Scientist: The target is an antitoxin SocA-like Panacea domain-containing protein from Bacteroidota: MSNLEKLIRYILLNYPNLQELSKPRLVKLIYMIDWRYTIETGNQYTDINWIYNHYGPYVNDVIELMKQKDNIFKVDTYPNPFGGGFTDKFTLIDKTKVELDKELRNIADKFINYTYNLIWSDFINLVYSSYPIKVSLKYSSLNLVELAKEFKKHHNN

The starting minibinder is: EEEEEESELSEEFVAEIRAQLKIVLRYFGKNSSDDEIIDMFEFFFGISDGGNREFLLSLLRRIKRSR

Here is the predicted structure of the unmutated complex.
Amino acid sequence: MSNLEKLIRYILLNYPNLQELSKPRLVKLIYMIDWRYTIETGNQYTDINWIYNHYGPYVNDVIELMKQKDNIFKVDTYPNPFGGGFTDKFTLIDKTKVELDKELRNIADKFINYTYNLIWSDFINLVYSSYPIKVSLKYSSLNLVELAKEFKKHHNN
Amino acid sequence: EEEEEESELSEEFVAEIRAQLKIVLRYFGKNSSDDEIIDMFEFFFGISDGGNREFLLSLLRRIKRSR
Repeated sequence: MSNLEKLIRYILLNYPNLQELSKPRLVKLIYMIDWRYTIETGNQYTDINWIYNHYGPYVNDVIELMKQKDNIFKVDTYPNPFGGGFTDKFTLIDKTKVELDKELRNIADKFINYTYNLIWSDFINLVYSSYPIKVSLKYSSLNLVELAKEFKKHHNN
Repeated sequence: EEEEEESELSEEFVAEIRAQLKIVLRYFGKNSSDDEIIDMFEFFFGISDGGNREFLLSLLRRIKRSR
């Protein structure tokens, strides 16, 4: 089981209102967890190659893994009522408990608990206020390990 | 040597911290104590072992008074 799969399963098991968890919010939540974990440990938890694109920190890895693991996750795709685009909804099929190490679990629990009630505009503004987004060029790769080293030098006394 | 012991931090660094504290206050400040705001600030924007809690509390109180 990959680290990304473990983290997705943990989030879906522990998210207070799973029916309100959108694809963009899930992706941004995983980004923020990866970033904080990299600050705390010096290593990125997932193997995601994060990209700063038009939608902020973004990748397809999360949704692609969930669709591939269809014995664990159910991804339902619905057309939007007014045309243009689709909405994804998630169901966790395999509800077996997932154990995370203490540090990752603490980080994930705090992000879930602090942000699940934020309206989207507040949540995405919090994401855009993170150091990797503030200092990186749009349409570049986000090397979280190197960015965390720079962040620590900037903030270390 | 003319150094202010109380002013070791750069103005740019303090301005950055103030802006980040304002973000935390805007989104979480309605029902959070000052200590909870500092905890959230350190989690979202800080380094766990580098924080000066008394400095952050002082700065937070200044921000609240200026509103």

Colleague: All structures and binding effects here are model predictions, so experiments might show something different.

Scientist: Tell me whether Asp39Glu in the binder affects how it binds the target.

Colleague: It doesn't appear to, in the predictions. Neither acidic side chain makes steady contact with the target from this spot in the second helix, so the extra length probably has nothing to act on. Asp39 stays.

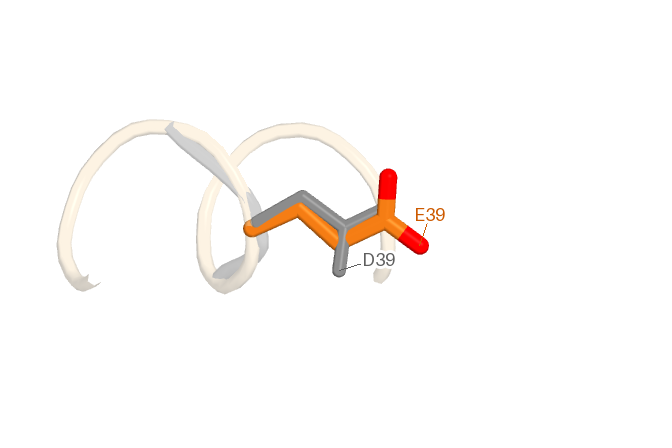
Asp39Glu, with no target residue near enough to draw; close-ups show the old side chain in gray, the new in orange and target residues in blue. Throughout, dashed lines are the polar contacts of just the one model drawn; the description keeps to bonds found in a majority of the models.

Scientist: Which direction does binding move with Ser48Arg?

Colleague: Nowhere; predicted binding stays flat. In the loop after the second helix, serine hydrogen-bonds to the target's Glu40. Arginine forms a salt bridge there but also brings positive charge near the target's Lys110, and the effects may cancel. Ser48 stays.

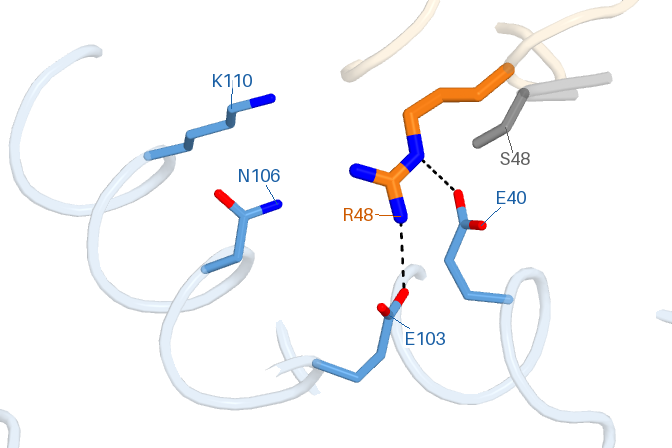
Ser48Arg with the target's Glu40, Glu103, Asn106 and Lys110.

Scientist: Does the Phe43Leu variant weaken or strengthen association with the target?

Colleague: It is predicted to strengthen it. In the second helix, leucine keeps the backbone hydrogen bond to the target's Arg36 and still rests against Lys110, Phe111 and Tyr114, though it gives up packing with Arg36 and Ile107. The binder's Tyr27 and Phe28 now reach the target's Leu126, and its Phe44 reaches Thr115. A smaller hydrophobic side chain may let the whole face settle better. This variant becomes the parent sequence.

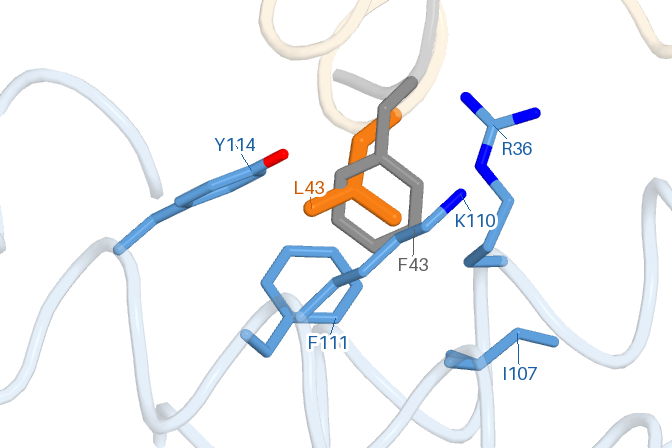
Phe43Leu with the target's Arg36, Ile107, Lys110, Phe111 and Tyr114.

Scientist: Consider Ile47Pro. Does it raise, lower or preserve binding?

Colleague: It preserves predicted binding. This loop residue keeps contact with the target's His155 but loses Phe151. Elsewhere, the binder's Glu16 gains a hydrogen bond to the target's His154, while its Phe28 slips off Tyr114. The changes may balance, and Ile47 stays.

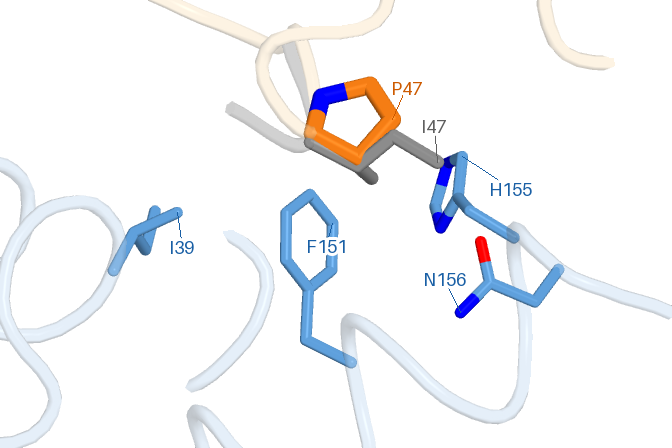
Ile47Pro with the target's Ile39, Phe151, His155 and Asn156.

Scientist: Would the Phe45Gln variant be predicted to bind less well than the parent sequence?

Colleague: Yes, far weaker binding is expected. Phenylalanine in the second helix lies against the target's Ser129, whereas with glutamine the binder has no reliably predicted placement. That one contact hardly explains the drop; the ring might also support the binder's fold. Phe45 stays.

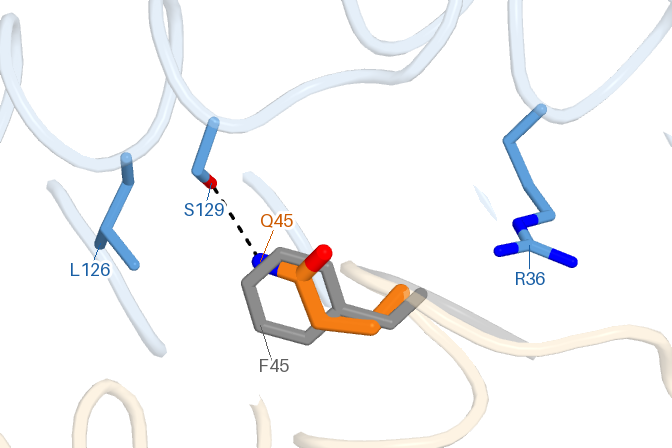
Phe45Gln with the target's Arg36, Leu126 and Ser129.

Scientist: Tell me whether Phe28Met affects binding.

Colleague: It seems to: predicted binding weakens. From the first helix, phenylalanine spans the target's Tyr114, Leu118 and Leu126, while methionine touches only Tyr114. The binder's Ile23 and Tyr27 gain packing with the target's Ser129 and Asn125, respectively, but that apparently cannot replace a broad ring. Phe28 stays.

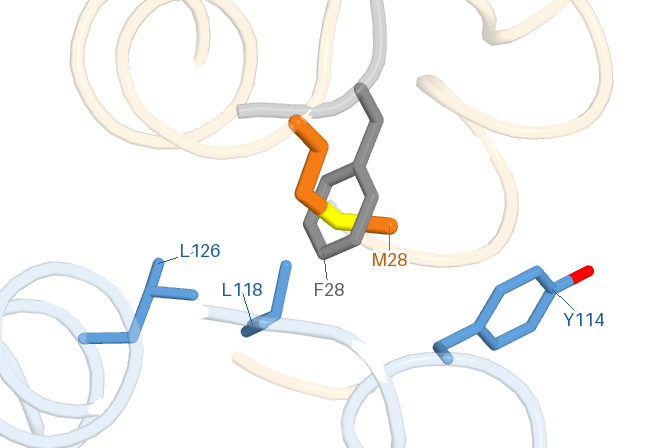
Phe28Met with the target's Tyr114, Leu118 and Leu126.

Scientist: Which direction does binding move with Phe28Gln?

Colleague: Sharply downward, in the predictions. Glutamine hydrogen-bonds to the backbone of the target's Tyr114 but loses all the ring's packing. Since methionine costs less, both hydrophobicity and shape seem to matter here. The edit is dropped.

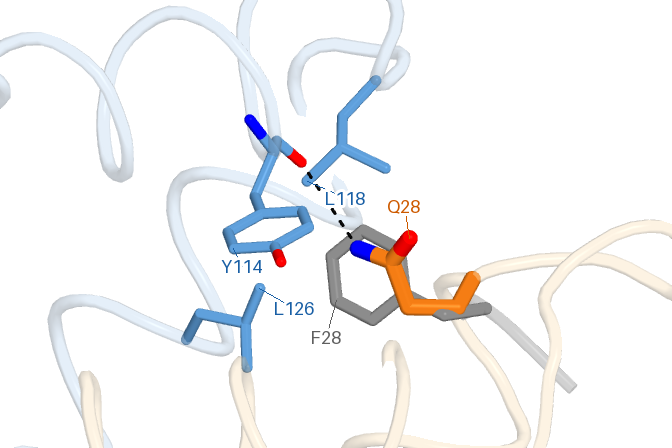
Phe28Gln with the target's Tyr114, Leu118 and Leu126.

Scientist: Does the Leu43Glu variant weaken or strengthen the association?

Colleague: It is predicted to weaken it greatly, leaving no dependable bound arrangement. Leucine sits against the target's Phe111 and Tyr114, where burying a charge would probably be costly, even with Lys110 nearby. Leu43 stays.

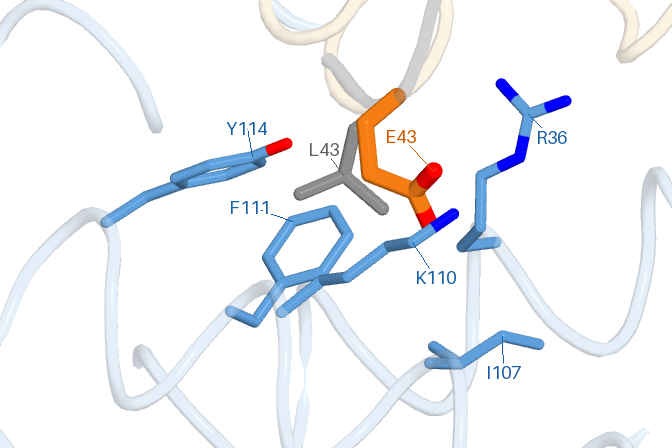
Leu43Glu with the target's Arg36, Ile107, Lys110, Phe111 and Tyr114.

Scientist: Consider Leu43Tyr. Does it raise, lower or preserve binding?

Colleague: It lowers predicted binding steeply, and again the binder's placement is uncertain. Phenylalanine can occupy this site, so tyrosine's added hydroxyl may be hard to accommodate among the target residues that leucine touches. The edit is dropped.

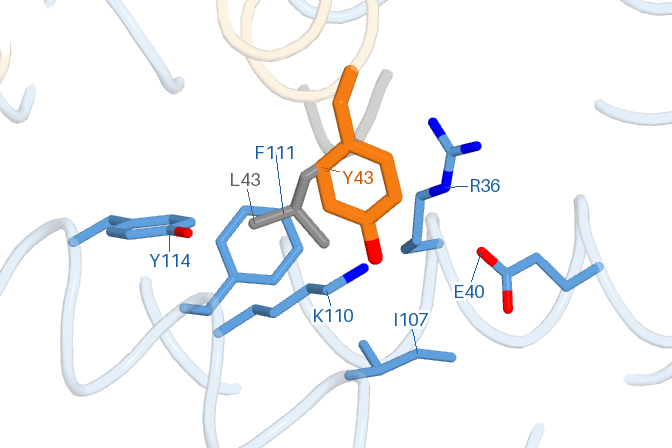
Leu43Tyr with the target's Arg36, Glu40, Ile107, Lys110, Phe111 and Tyr114.

Scientist: Would the Tyr27Ile variant be predicted to bind less well than the parent sequence?

Colleague: No; better binding is expected. In the first helix, isoleucine gives up tyrosine's hydrogen bond to the target's Asn125, keeps contact with Asp122 and Leu126, and adds Leu118. The binder's Phe45 also reaches Leu126. Fuller hydrophobic packing seems to outweigh the lost bond. This variant, which includes Leu43, becomes the parent sequence.

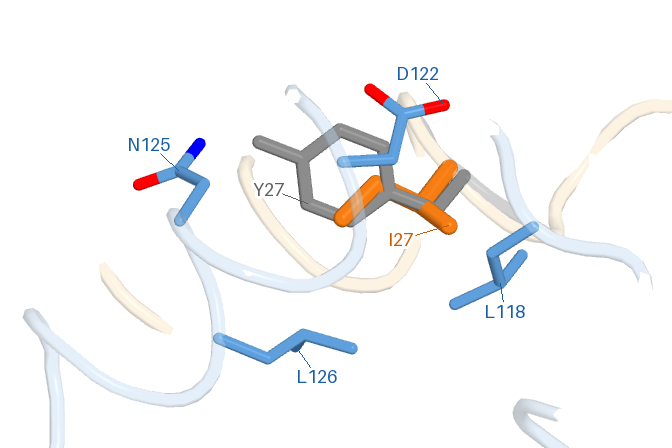
Tyr27Ile with the target's Leu118, Asp122, Asn125 and Leu126.

Scientist: Tell me whether Phe44Gln affects binding.

Colleague: It seems to: modelled binding weakens. This second-helix ring nestles among the target's Met32, Phe111, Tyr114, Thr115 and Leu126. Glutamine retains only Leu126 from that group, adding hydrogen bonds with Arg36, Ser129 and the Leu126 backbone. The binder's Phe13 also loses the target's His155, and its Phe45 loses Leu126. Polar bonds appear to be poor compensation for a filled hydrophobic pocket. Phe44 stays.

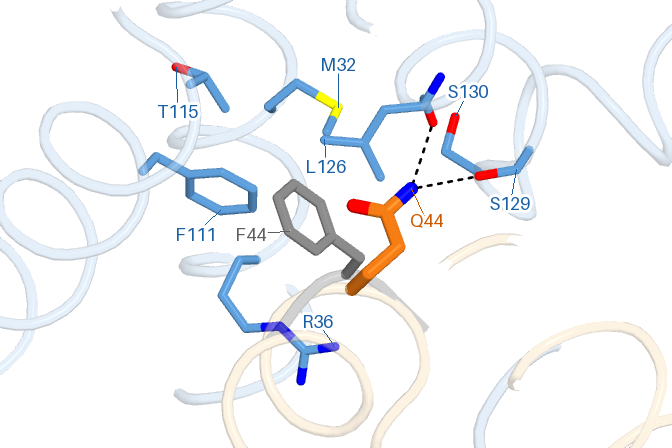
Phe44Gln with the target's Met32, Arg36, Phe111, Thr115, Leu126, Ser129 and Ser130.

Scientist: Which direction does binding move with Ile27Asn?

Colleague: Far downward, as computed. Asparagine still touches the target's Asp122 and Leu126 but misses Leu118. Tyrosine misses it too, so the larger problem may be a small polar amide sitting against hydrophobic surface. Ile27 stays.

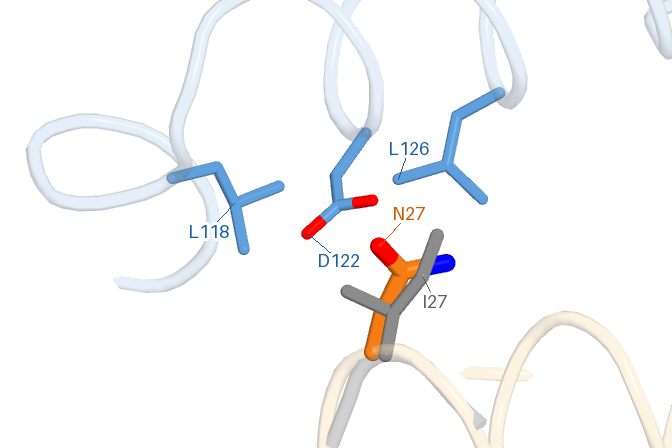
Ile27Asn with the target's Leu118, Asp122 and Leu126.

Scientist: Does the Glu42Gln variant weaken or strengthen the association?

Colleague: It is predicted to do neither. This second-helix residue hydrogen-bonds to the target's Arg36 through its backbone in both cases, which probably explains why removing the charge matters little. Glu42 stays.

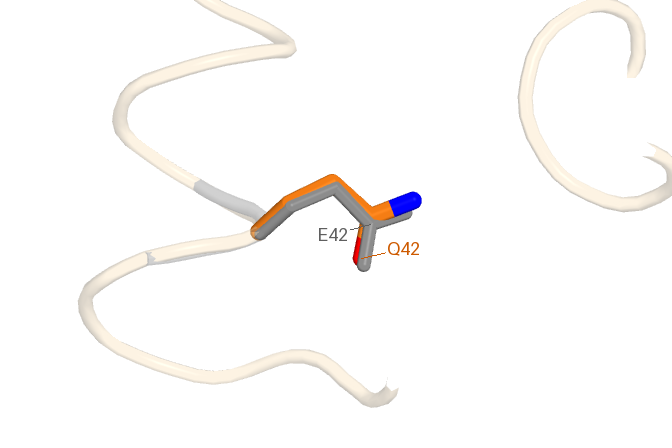
Glu42Gln, with no target residue near enough to draw.

Scientist: Consider Leu43Trp. Does it raise, lower or preserve binding?

Colleague: It lowers predicted binding. Tryptophan keeps the backbone bond to the target's Arg36 and contact with Lys110 and Tyr114, adding packing with Arg36 and Ile107 but losing Phe111. The binder's Ile47 also gains the target's Lys152. The bulky ring probably fits less snugly than leucine, though the contacts don't explain why it fares better than tyrosine. Leu43 stays.

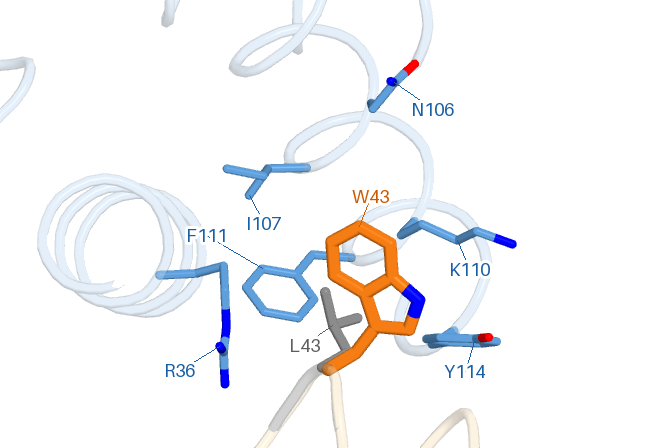
Leu43Trp with the target's Arg36, Asn106, Ile107, Lys110, Phe111 and Tyr114.

Scientist: Would the Ile47Tyr variant be predicted to bind less well than the parent sequence?

Colleague: No, comparable binding is expected. Tyrosine keeps the target's Phe151 and His155 and extends to Lys152 and Asn156. As proline is also tolerated, the extent of contact at this loop position seems to matter little. Ile47 stays.

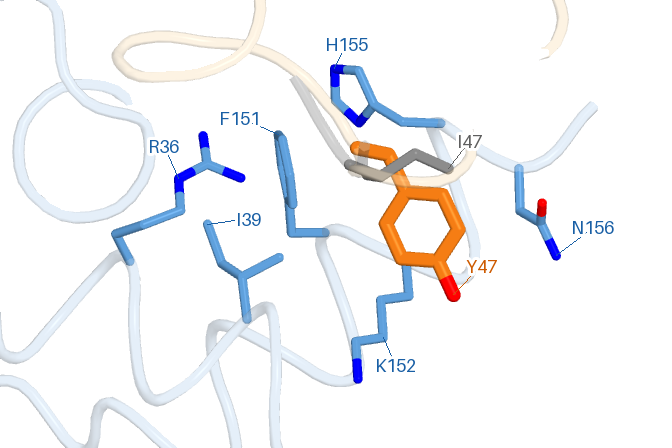
Ile47Tyr with the target's Arg36, Ile39, Phe151, Lys152, His155 and Asn156.

Scientist: Tell me whether Ile23Leu affects binding.

Colleague: It doesn't appear to, in the predictions. From the first helix, isoleucine only grazes the target's Asn125, Leu126 and Ser129. Leucine sits more firmly against Asn125 and Leu126, apparently too modest a change to help. Ile23 stays.

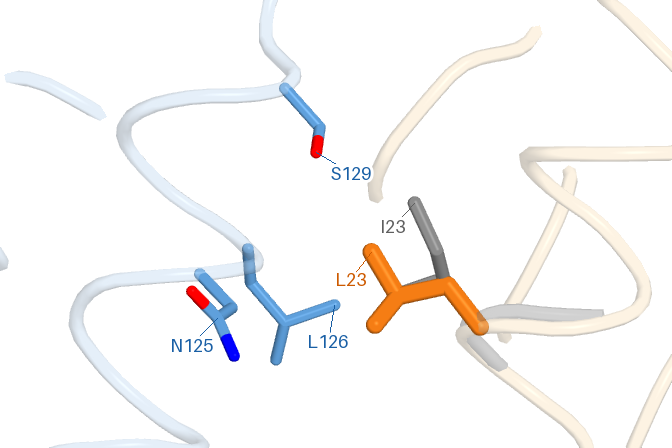
Ile23Leu with the target's Asn125, Leu126 and Ser129.

Scientist: Which design is best overall?

Colleague: The one carrying Tyr27Ile+Phe43Leu, with a confidently modelled interface and far better predicted binding than the start: EEEEEESELSEEFVAEIRAQLKIVLRIFGKNSSDDEIIDMFELFFGISDGGNREFLLSLLRRIKRSR

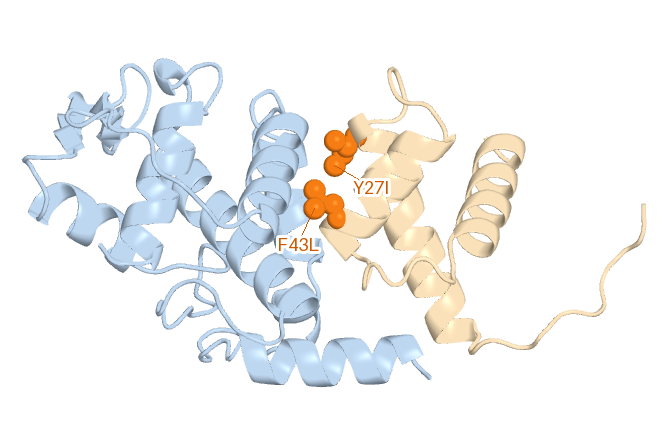
The final complex, with the target in pale blue, the binder in pale orange and the Tyr27Ile+Phe43Leu side chains as orange spheres.

Scientist: What does this target want from a binder?

Colleague: The predictions favor a well-fitted hydrophobic face built from binder positions 27, 28, 43, 44 and 45, covering the target's Phe111, Tyr114, Leu118 and Leu126. Branched aliphatic side chains do best at 27 and 43, isoleucine and leucine respectively, while phenylalanine is favored at 28, 44 and 45. The binder's backbone at 42, 43 and 46 hydrogen-bonds to the target's Arg36. Positions 23, 39, 42, 47 and 48 tolerate the edits tried, without predicted gain. Avoid small polar or charged side chains in the hydrophobic face, even when they offer hydrogen bonds, along with methionine at 28 and aromatic rings at 43.